The starting design is a nanobody that lies across a loop-rich, methionine-rich face of copper resistance protein C.

Target: MSILNKAILTGGLVMGVAFSAMAHPELKSSVPQADSAVAAPEKIQLNFSENLTVKFSGAKLTMTGMKGMSSHSPMPVAAKVAPGADPKSMVIIPREPLPAGTYRVDWRAVSSDTHPITGNYTFTVK

Starting nanobody: QVQLQESGGGLVQAGGSLRLSCAASGNIRVLRFSGWYRQAPGKEREFVAAILGGGSTGYADSVKGRFTISRDNAKNTVYLQMNSLKPEDTAVYYCASLTLGYWGQGTQVTVSS

Predicted structure:
């Protein structure tokens, strides 16, 4: 009785891990690059390892610091997310030019296999 | 040519309130990313509050809960509502355009105990 219950749980866990390993979109690069300092970009490009279902993918841009700011709440920045020219890419288009400061990108990528992955990185606008 | 003009400073007792205004001449976009800074005698200029193009706001810890930044796009004006004022808030307050790097001339706020 207890052996069957443990075997069923173990089998289900193994199958779940195998499916997850086959469907991982990964962020391969970004423009601006992670941890870089750049002039205000007109767009932020995210390049992934797999084709995206951009309709179900997304990103959020947050200003996390400005020159002279000692402490503050993170400030969301209005932007839209659109498909990139490459089916493995998406772009974040700020509604207005970005002021100098530190920014965080939080992204959610959904591949054709519909397995969502999330991540984040930062860059600085000079 | 853009000018930023602060107003609304003055002398107030501790616990009182003031509202600062920053009016921009010219391009209405000057204040879409704007903020307030202050400088007390003998100290460096420090951040007080900012408002971004989408309306998100940020505050220094020393003023959070007491000060509120807001923007009236129709009037091309940014406000700083200052409540529960303390003597430590005494400073010259400057408005800034964060994207264009313009500063106003400053308005004096003096809080007496």
């Amino acid at each position: 009785m207890s052996i069957l219950n443990k075997a069923i749980l173990t089998g289900g866990l193994v199958m779940g891990v195998a499916f997850s390993a086959m469907a991982h979109p990964e962020l391969k690069s970004s423009v601006p690059q992670a941890d870089s300092a750049v002039a205000a970009p007109e767009k932020i490009q995210l390049n992934f390892s797999e084709n995206l279902t951009v309709k179900f993918s997304g990103a959020k841009l947050t200003m996390t610091g400005m020159k002279g700011m000692s402490s503050h709440s993170p400030m969301p920045v209005a932007a839209k997310v659109a498909p990139g020219a490459d089916p493995k890419s998406m772009v974040i288009i700020p509604r207005e030019p970005l002021p100098a400061g530190t920014y965080r990108v939080d992204w959610r990528a959904v591949s054709s296999d519909t397995h969502p992955i999330t991540g984040n990185y930062t860059f600085t606008v000079k | 040519q853009v000018q930023l003009q602060e107003s609304g400073g003055g002398l107030v007792q501790a616990g009182g309130s003031l509202r600062l205004s920053c009016a921009a001449s010219g391009n209405i976009r000057v204040l879409r990313f704007s903020g307030w800074y202050r400088q007390a005698p003998g100290k460096e200029r420090e951040f007080v509050a900012a408002i971004l193009g989408g309306g998100s706001t940020g505050y220094a810890d020393s003023v959070k809960g007491r000060f509120t930044i807001s923007r009236d796009n129709a009037k091309n004006t940014v406000y700083l509502q200052m409540n529960s004022l303390k003597p430590e808030d005494t400073a010259v307050y400057y408005c800034a355009s964060l994207t264009l790097g313009y500063w106003g001339q400053g308005t004096q706020v003096t809080v007496s105990s």

Numbering is sequential along each chain, with no antibody scheme. Structures and binding changes alike are computed by a model, and none is measured.

In the binder's CDR1, Arg32 forms a salt bridge with target Glu96, and Phe33 lies against Glu96 and Pro99. Framework Phe47 covers target Met66 and Met69. In CDR2, Ala50 and Leu52 rest on target Met75, while Ser56 hydrogen-bonds to the Pro76 backbone. In CDR3, Leu98 meets target Met66 and Thr99 meets Pro99. Each round edits the baseline, the best design so far.

Round 1 takes binder Leu52 and Leu98, which touch target Met75 and Met66 respectively. Is L52N/L98D a gain or a loss for binding, in your view?

Result: A predicted loss, with no reliable placement of the binder. Polar and charged side chains are probably poor partners for these greasy methionines, though either edit could be responsible.

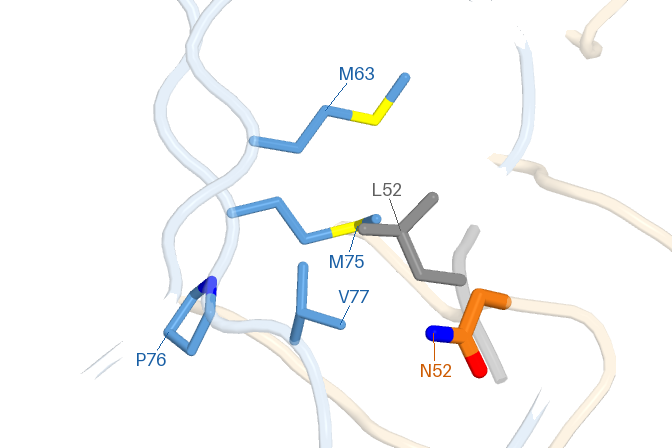
L52N near target Met63, Met75 and Pro76, with the old side chain gray, the new one orange and target residues blue. Only one of the repeated predictions is pictured each time, with dashes for its possible hydrogen bonds; the description keeps to bonds found in a majority of the models.

Round 2 turns to binder Arg32, paired with target Glu96, and Phe33, against Glu96 and Pro99. R32Y/F33N: good idea or bad idea?

Result: Good idea; predicted affinity rises sharply, and this becomes the baseline. Tyr32 lies against Glu96, while Asn33 keeps the Pro99 contact and hydrogen-bonds to the target's Pro97 backbone, which a phenyl ring cannot do. The binder also shifts: Phe47 reaches target Gly68, Tyr59 and Asp61 bond to target Ser70, and Ala50 leaves Met75. The new hydrogen bonds plausibly contribute.

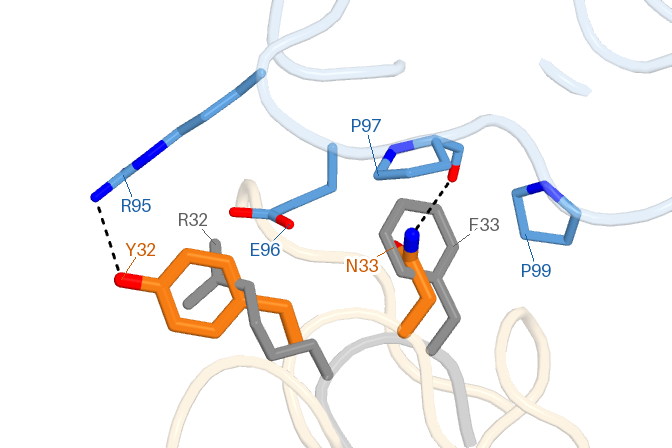
R32Y/F33N beside target Glu96, Pro97 and Pro99.

In round 3, binder Asn33 holds target Pro97 and Pro99, while Leu100 has no lasting contact. Before N33Q/L100R goes on the order sheet, does it hurt binding?

Result: No, it is predicted to help, and both edits are kept. Gln33 preserves the Pro97 bond and now leans on Glu96, while Arg100 finds no steady partner. The recent Gly68 and Ser70 contacts disappear, so the contacts alone do not explain the gain.

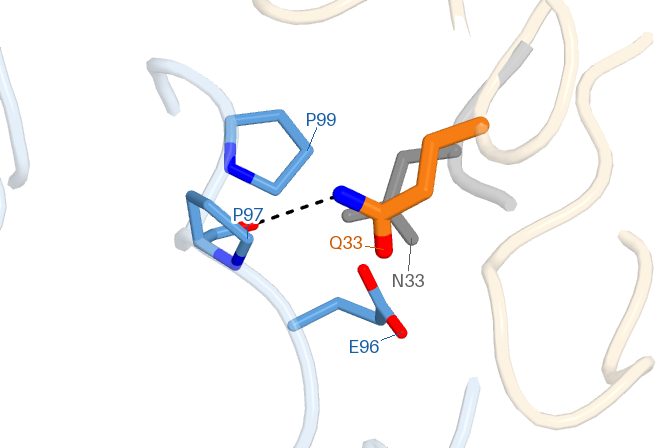
N33Q beside target Glu96, Pro97 and Pro99.

Round 4 concerns binder Ser56, which touches target Met75 and Pro76 and bonds to the latter's backbone, and Thr57, which grazes Ser73 and Met75. Would S56F/T57V disrupt binding?

Result: Yes, predicted binding is badly disrupted. Phe56 still touches Pro76 but has no hydroxyl to bond with, and Val57 only skims Met75. The missing hydrogen bond is a likely cause.

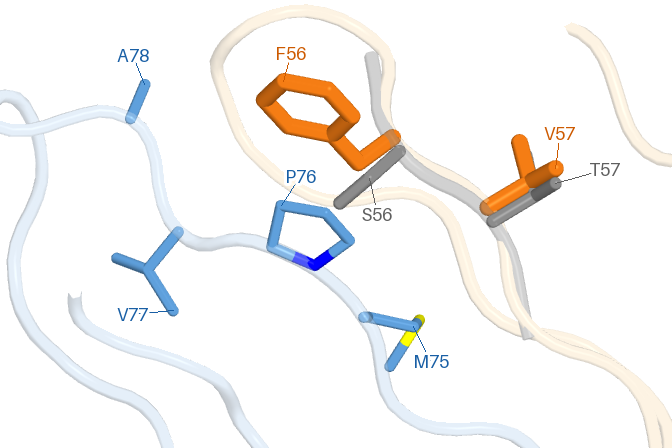
S56F/T57V along target Met75 to Ala78.

For round 5, binder Gln33 touches target Glu96 and bonds to Pro97, and Leu98 sits on Met66 and Pro99. How does Q33E/L98P affect the favourability of binding?

Result: It goes far down in the prediction, and no dependable pose emerges. Glutamate cannot donate the amide's hydrogen bond and would put negative charge beside Glu96. Proline may also distort CDR3.

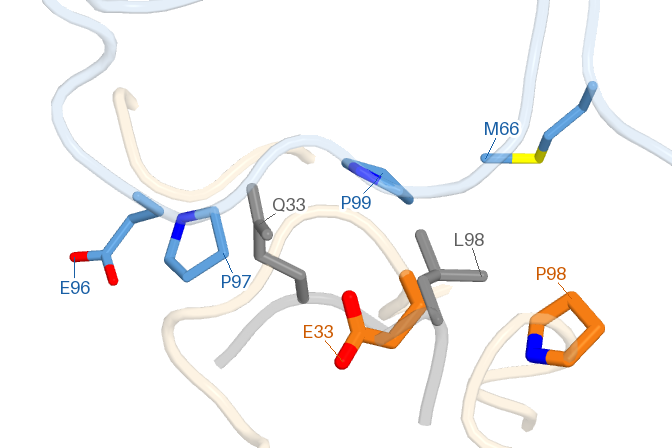
Q33E/L98P with target Met66, Glu96, Pro97 and Pro99.

Round 6 involves binder Tyr32, against target Glu96, and Gln33, touching Glu96 and bonded to Pro97. In what direction, if any, would Y32R/Q33N move binding?

Result: Predicted binding stays about level, and the baseline stands. Arg32 regains its salt bridge, and Asn33 bonds to Pro97 and touches Pro99. Both pairings seem to serve, which hints that replacing Phe33 with an amide mattered more in round 2 than the tyrosine did.

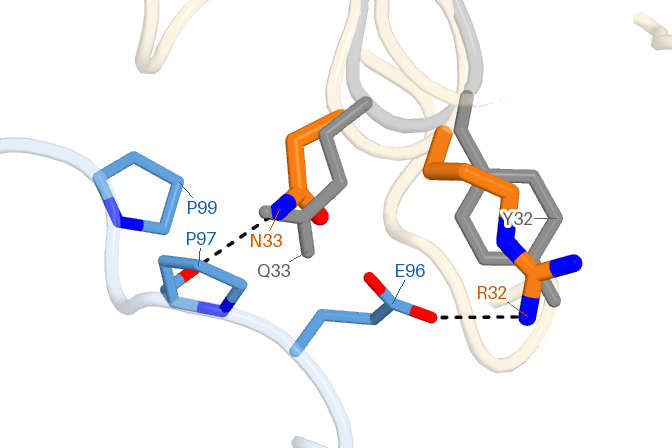
Y32R/Q33N beside target Glu96, Pro97 and Pro99.

Round 7 pairs binder Ser56, on target Met75 and Pro76, with Thr99, on Pro97 and Pro99. Would you call S56R/T99Y a gain or a loss?

Result: A large predicted loss, without a trustworthy pose. Both replacements are much bigger than the residues they displace, so crowding at either site is plausible.

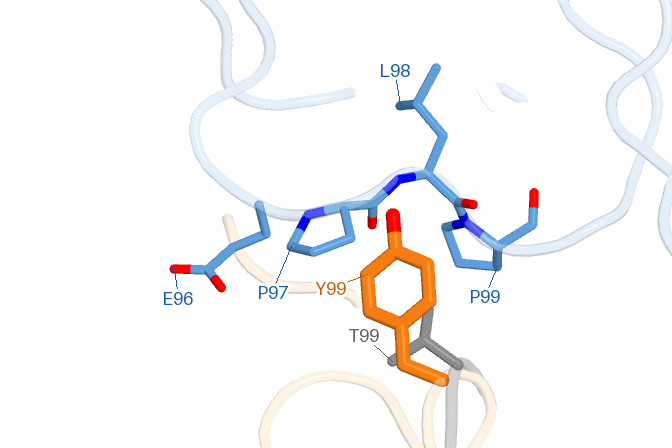
T99Y near target Glu96 to Pro99, with the variant laid onto the earlier design's pose.

Round 8 takes binder Ser56, bonded to target Pro76, and Gly58, which brushes Ser73 and Met75. Is S56T/G58A a good idea or a bad one?

Result: Bad idea; predicted binding drops. The binder docks differently, with Thr56 touching target Arg95 and bonding to Glu96, and Ala58 on Pro76. Two added methyl groups may be enough to spoil the original fit.

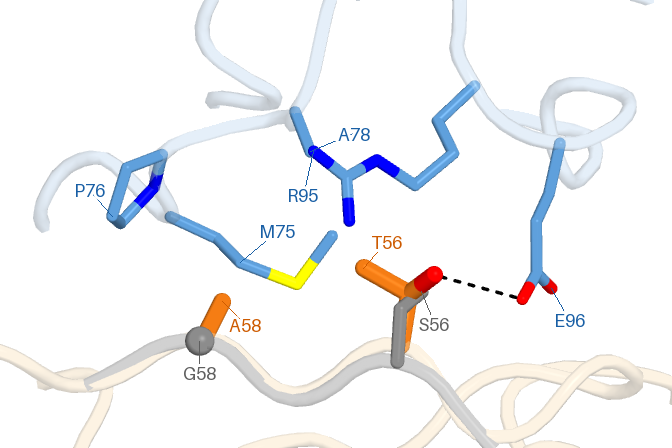
S56T/G58A with target Met75, Pro76, Arg95 and Glu96, the old binder laid onto the new pose.

In round 9, binder Ala50 is back against target Met75, Leu52 touches Met63 and Met75, and Leu98 touches Met66 and Pro99. Would ordering A50S/L52Y/L98M hurt binding?

Result: Yes, predicted binding suffers greatly, and the model cannot settle on a pose. Added polarity and bulk near Met75 may be the trouble, though the three edits cannot be separated.

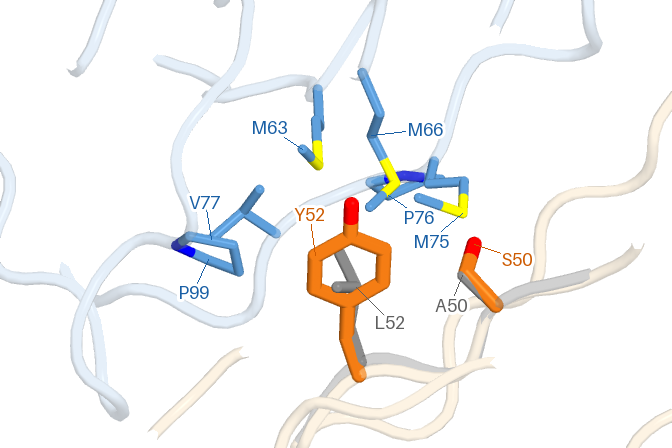
A50S/L52Y near target Met63, Met66 and Met75, with the variant laid onto the earlier design's pose.

Round 10 edits binder Leu52, on target Met63 and Met75, and Thr99, on Pro97 and Pro99. Does L52A/T99I disrupt binding?

Result: Yes, severely in the model, which finds no convincing pose. Alanine is nonpolar but probably too short to fill leucine's place, while isoleucine adds bulk beside the prolines.

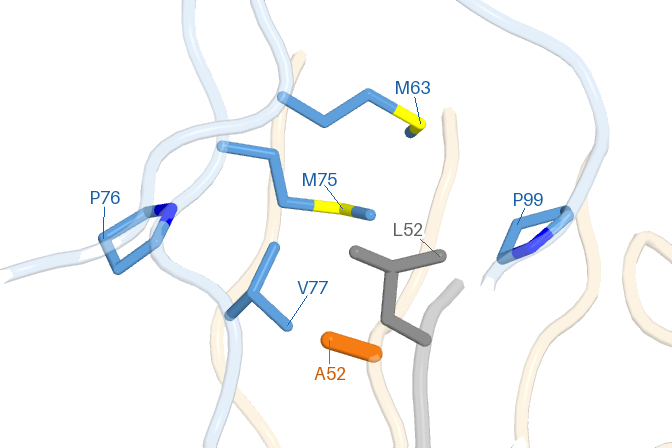
L52A near target Met63, Met75 and Pro76.

In round 11, binder Gly54 only grazes target Ala78, while Leu98 lies on Met66 and Pro99. What does G54N/L98W do to the favourability of binding?

Result: It is predicted to fall steeply, leaving the pose uncertain. Tryptophan may be too large for the space by Met66, and asparagine may fit poorly in the CDR2 turn.

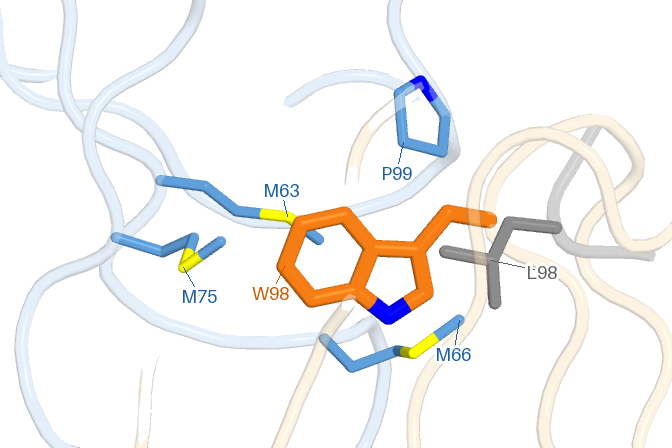
L98W among target Met63, Met66, Met75 and Pro99.

Round 12 takes binder Ala50, on target Met75, Leu52, on Met63 and Met75, and Gly53, just brushing Glu96. Which way, if any, would A50N/L52W/G53A move binding?

Result: Far downward, by prediction, with no reliable pose. All three side chains grow, probably overfilling this part of the interface. Leu52 has now given way to polar, smaller and larger residues, always alongside other edits and always at a predicted cost.

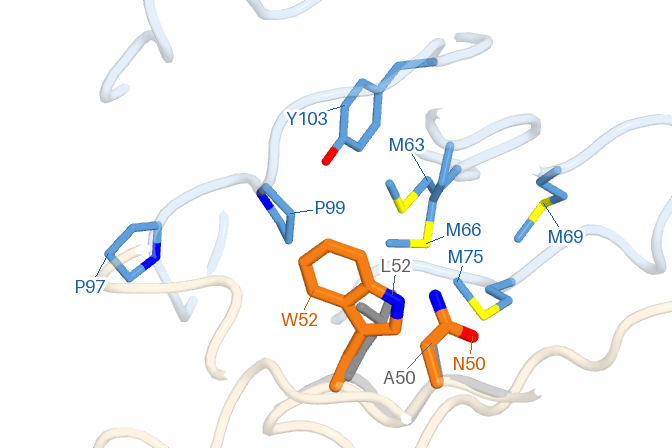
A50N/L52W near target Met63, Met66, Met69 and Met75, with the variant laid onto the earlier design's pose.

Round 13 concerns binder Arg29, which in this baseline forms a salt bridge with target Glu96, and Gly58, close to Ser73 and Met75. Is R29K/G58A a gain or a loss?

Result: A large predicted loss. Ala58 settles against Met75, but Lys29 holds no steady contact. Lysine keeps the charge yet lacks arginine's reach and forked head, which may explain the broken bridge, although Ala58 could contribute too.

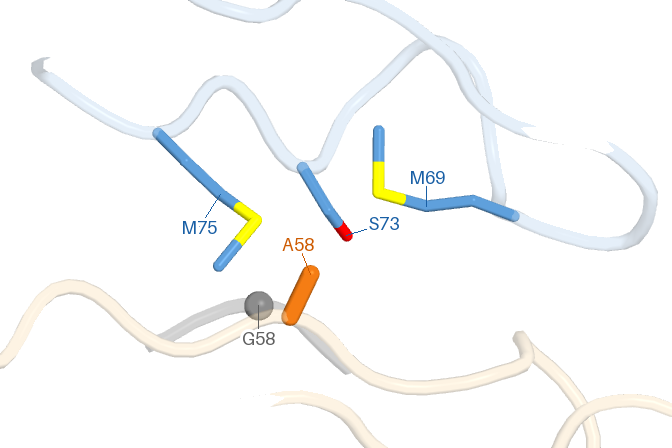
G58A beside target Met69, Ser73 and Met75.

Round 14 combines binder Gly58, skimming target Ser73 and Met75, with Tyr59, skimming His72 and Ser73. G58A/Y59F: good idea or bad?

Result: Bad idea; modelled binding drops. Ala58 again meets Met75, and Phe59 has no lasting contact. The bridge from Arg29 to Glu96 breaks although the arginine is untouched, so a methyl at 58 may nudge the whole binder.

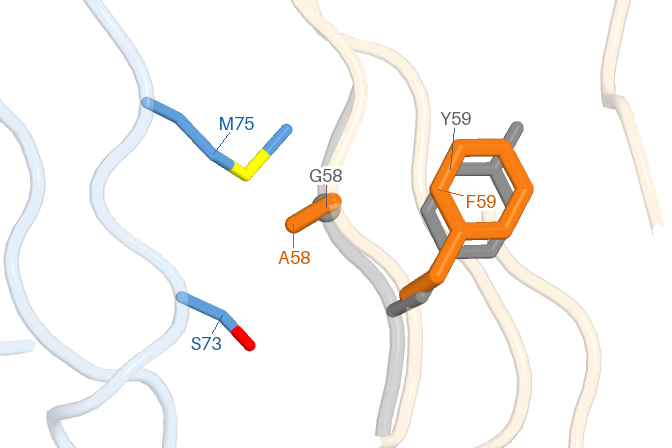
G58A/Y59F beside target Ser73 and Met75.

In round 15, binder Val30 and Gly101 have no steady contacts, and Gly54 lightly touches target Ala78. Before we order V30S/G54S/G101D, does it hurt binding?

Result: No, it is predicted to help, and all three edits join the baseline. Ser54 bonds to the target's Pro76 backbone and rests on Ala78, while Ser56 loses its packing against Pro76. Phe47 regains target Gly68, and Tyr59 and Asp61 bond to Ser70 again. Ser54 is a plausible contributor, but Ser30 and Asp101, still without steady contacts, could act indirectly.

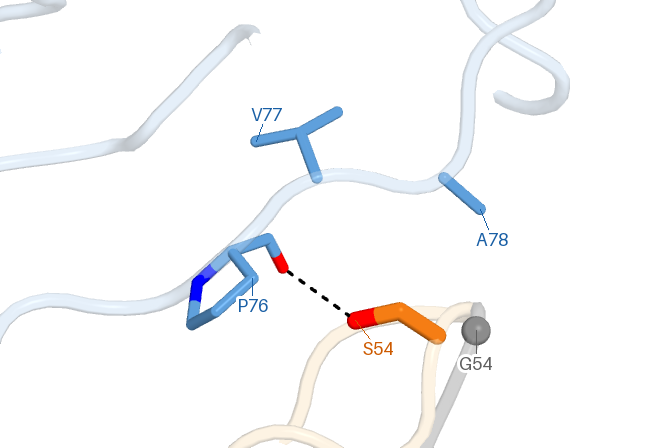
G54S beside target Pro76, Val77 and Ala78.

Round 16 takes binder Ser54, on target Pro76 and Ala78, and Gly58, near Met69, Ser73 and Met75. Would S54N/G58P disrupt binding?

Result: Yes, predicted binding is heavily disrupted, and no dependable pose remains. Asparagine may be too big where serine fits, and proline removes a backbone hydrogen-bond donor while stiffening the chain.

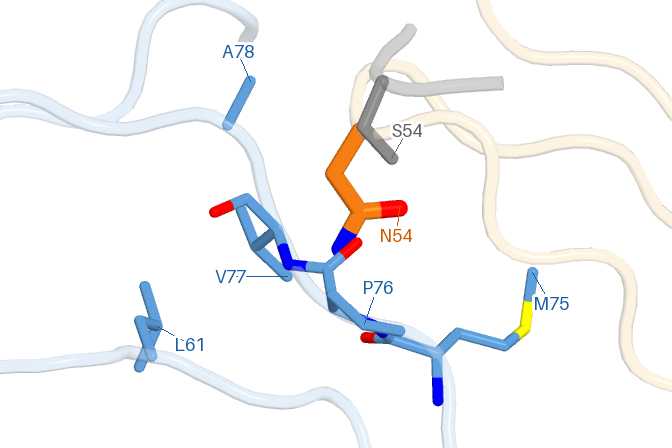
S54N near target Met75 to Ala78, with the variant laid onto the earlier design's pose.

The best design is therefore that of round 15, carrying V30S/R32Y/F33Q/G54S/L100R/G101D. Its interface is modelled with confidence, and it is predicted to bind far better than the start.

Final nanobody: QVQLQESGGGLVQAGGSLRLSCAASGNIRSLYQSGWYRQAPGKEREFVAAILGSGSTGYADSVKGRFTISRDNAKNTVYLQMNSLKPEDTAVYYCASLTRDYWGQGTQVTVSS

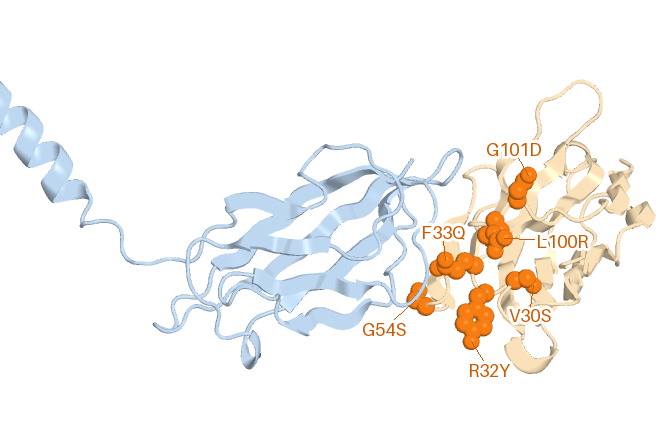
The final complex, with the target pale blue, the binder pale orange and side chains that differ from the start as orange spheres.

So what does this target want? The predictions favor a close nonpolar fit ringed by hydrogen bonds, many to the target's backbone. Binder Phe47 and Leu52 cover the methionines, and Leu98 and Thr99 lie against the Pro97 to Pro99 stretch. Near target Glu96, the predictions favor arginine at binder position 29, tyrosine or arginine at 32, and a neutral amide at 33 to bond with Pro97. Small serines at 54 and 56 suit the target's Pro76 backbone, with glycine kept at 58. At the rim, binder Tyr59 and Asp61 bond to target Ser70, and Lys64 to His72 and Ser73.

Since no edit was tested alone, the warnings are inferences: avoid replacing Leu52 or Leu98, adding bulk at 50, 56, 58 or 99, lengthening 54 to asparagine, or placing an acid at 33.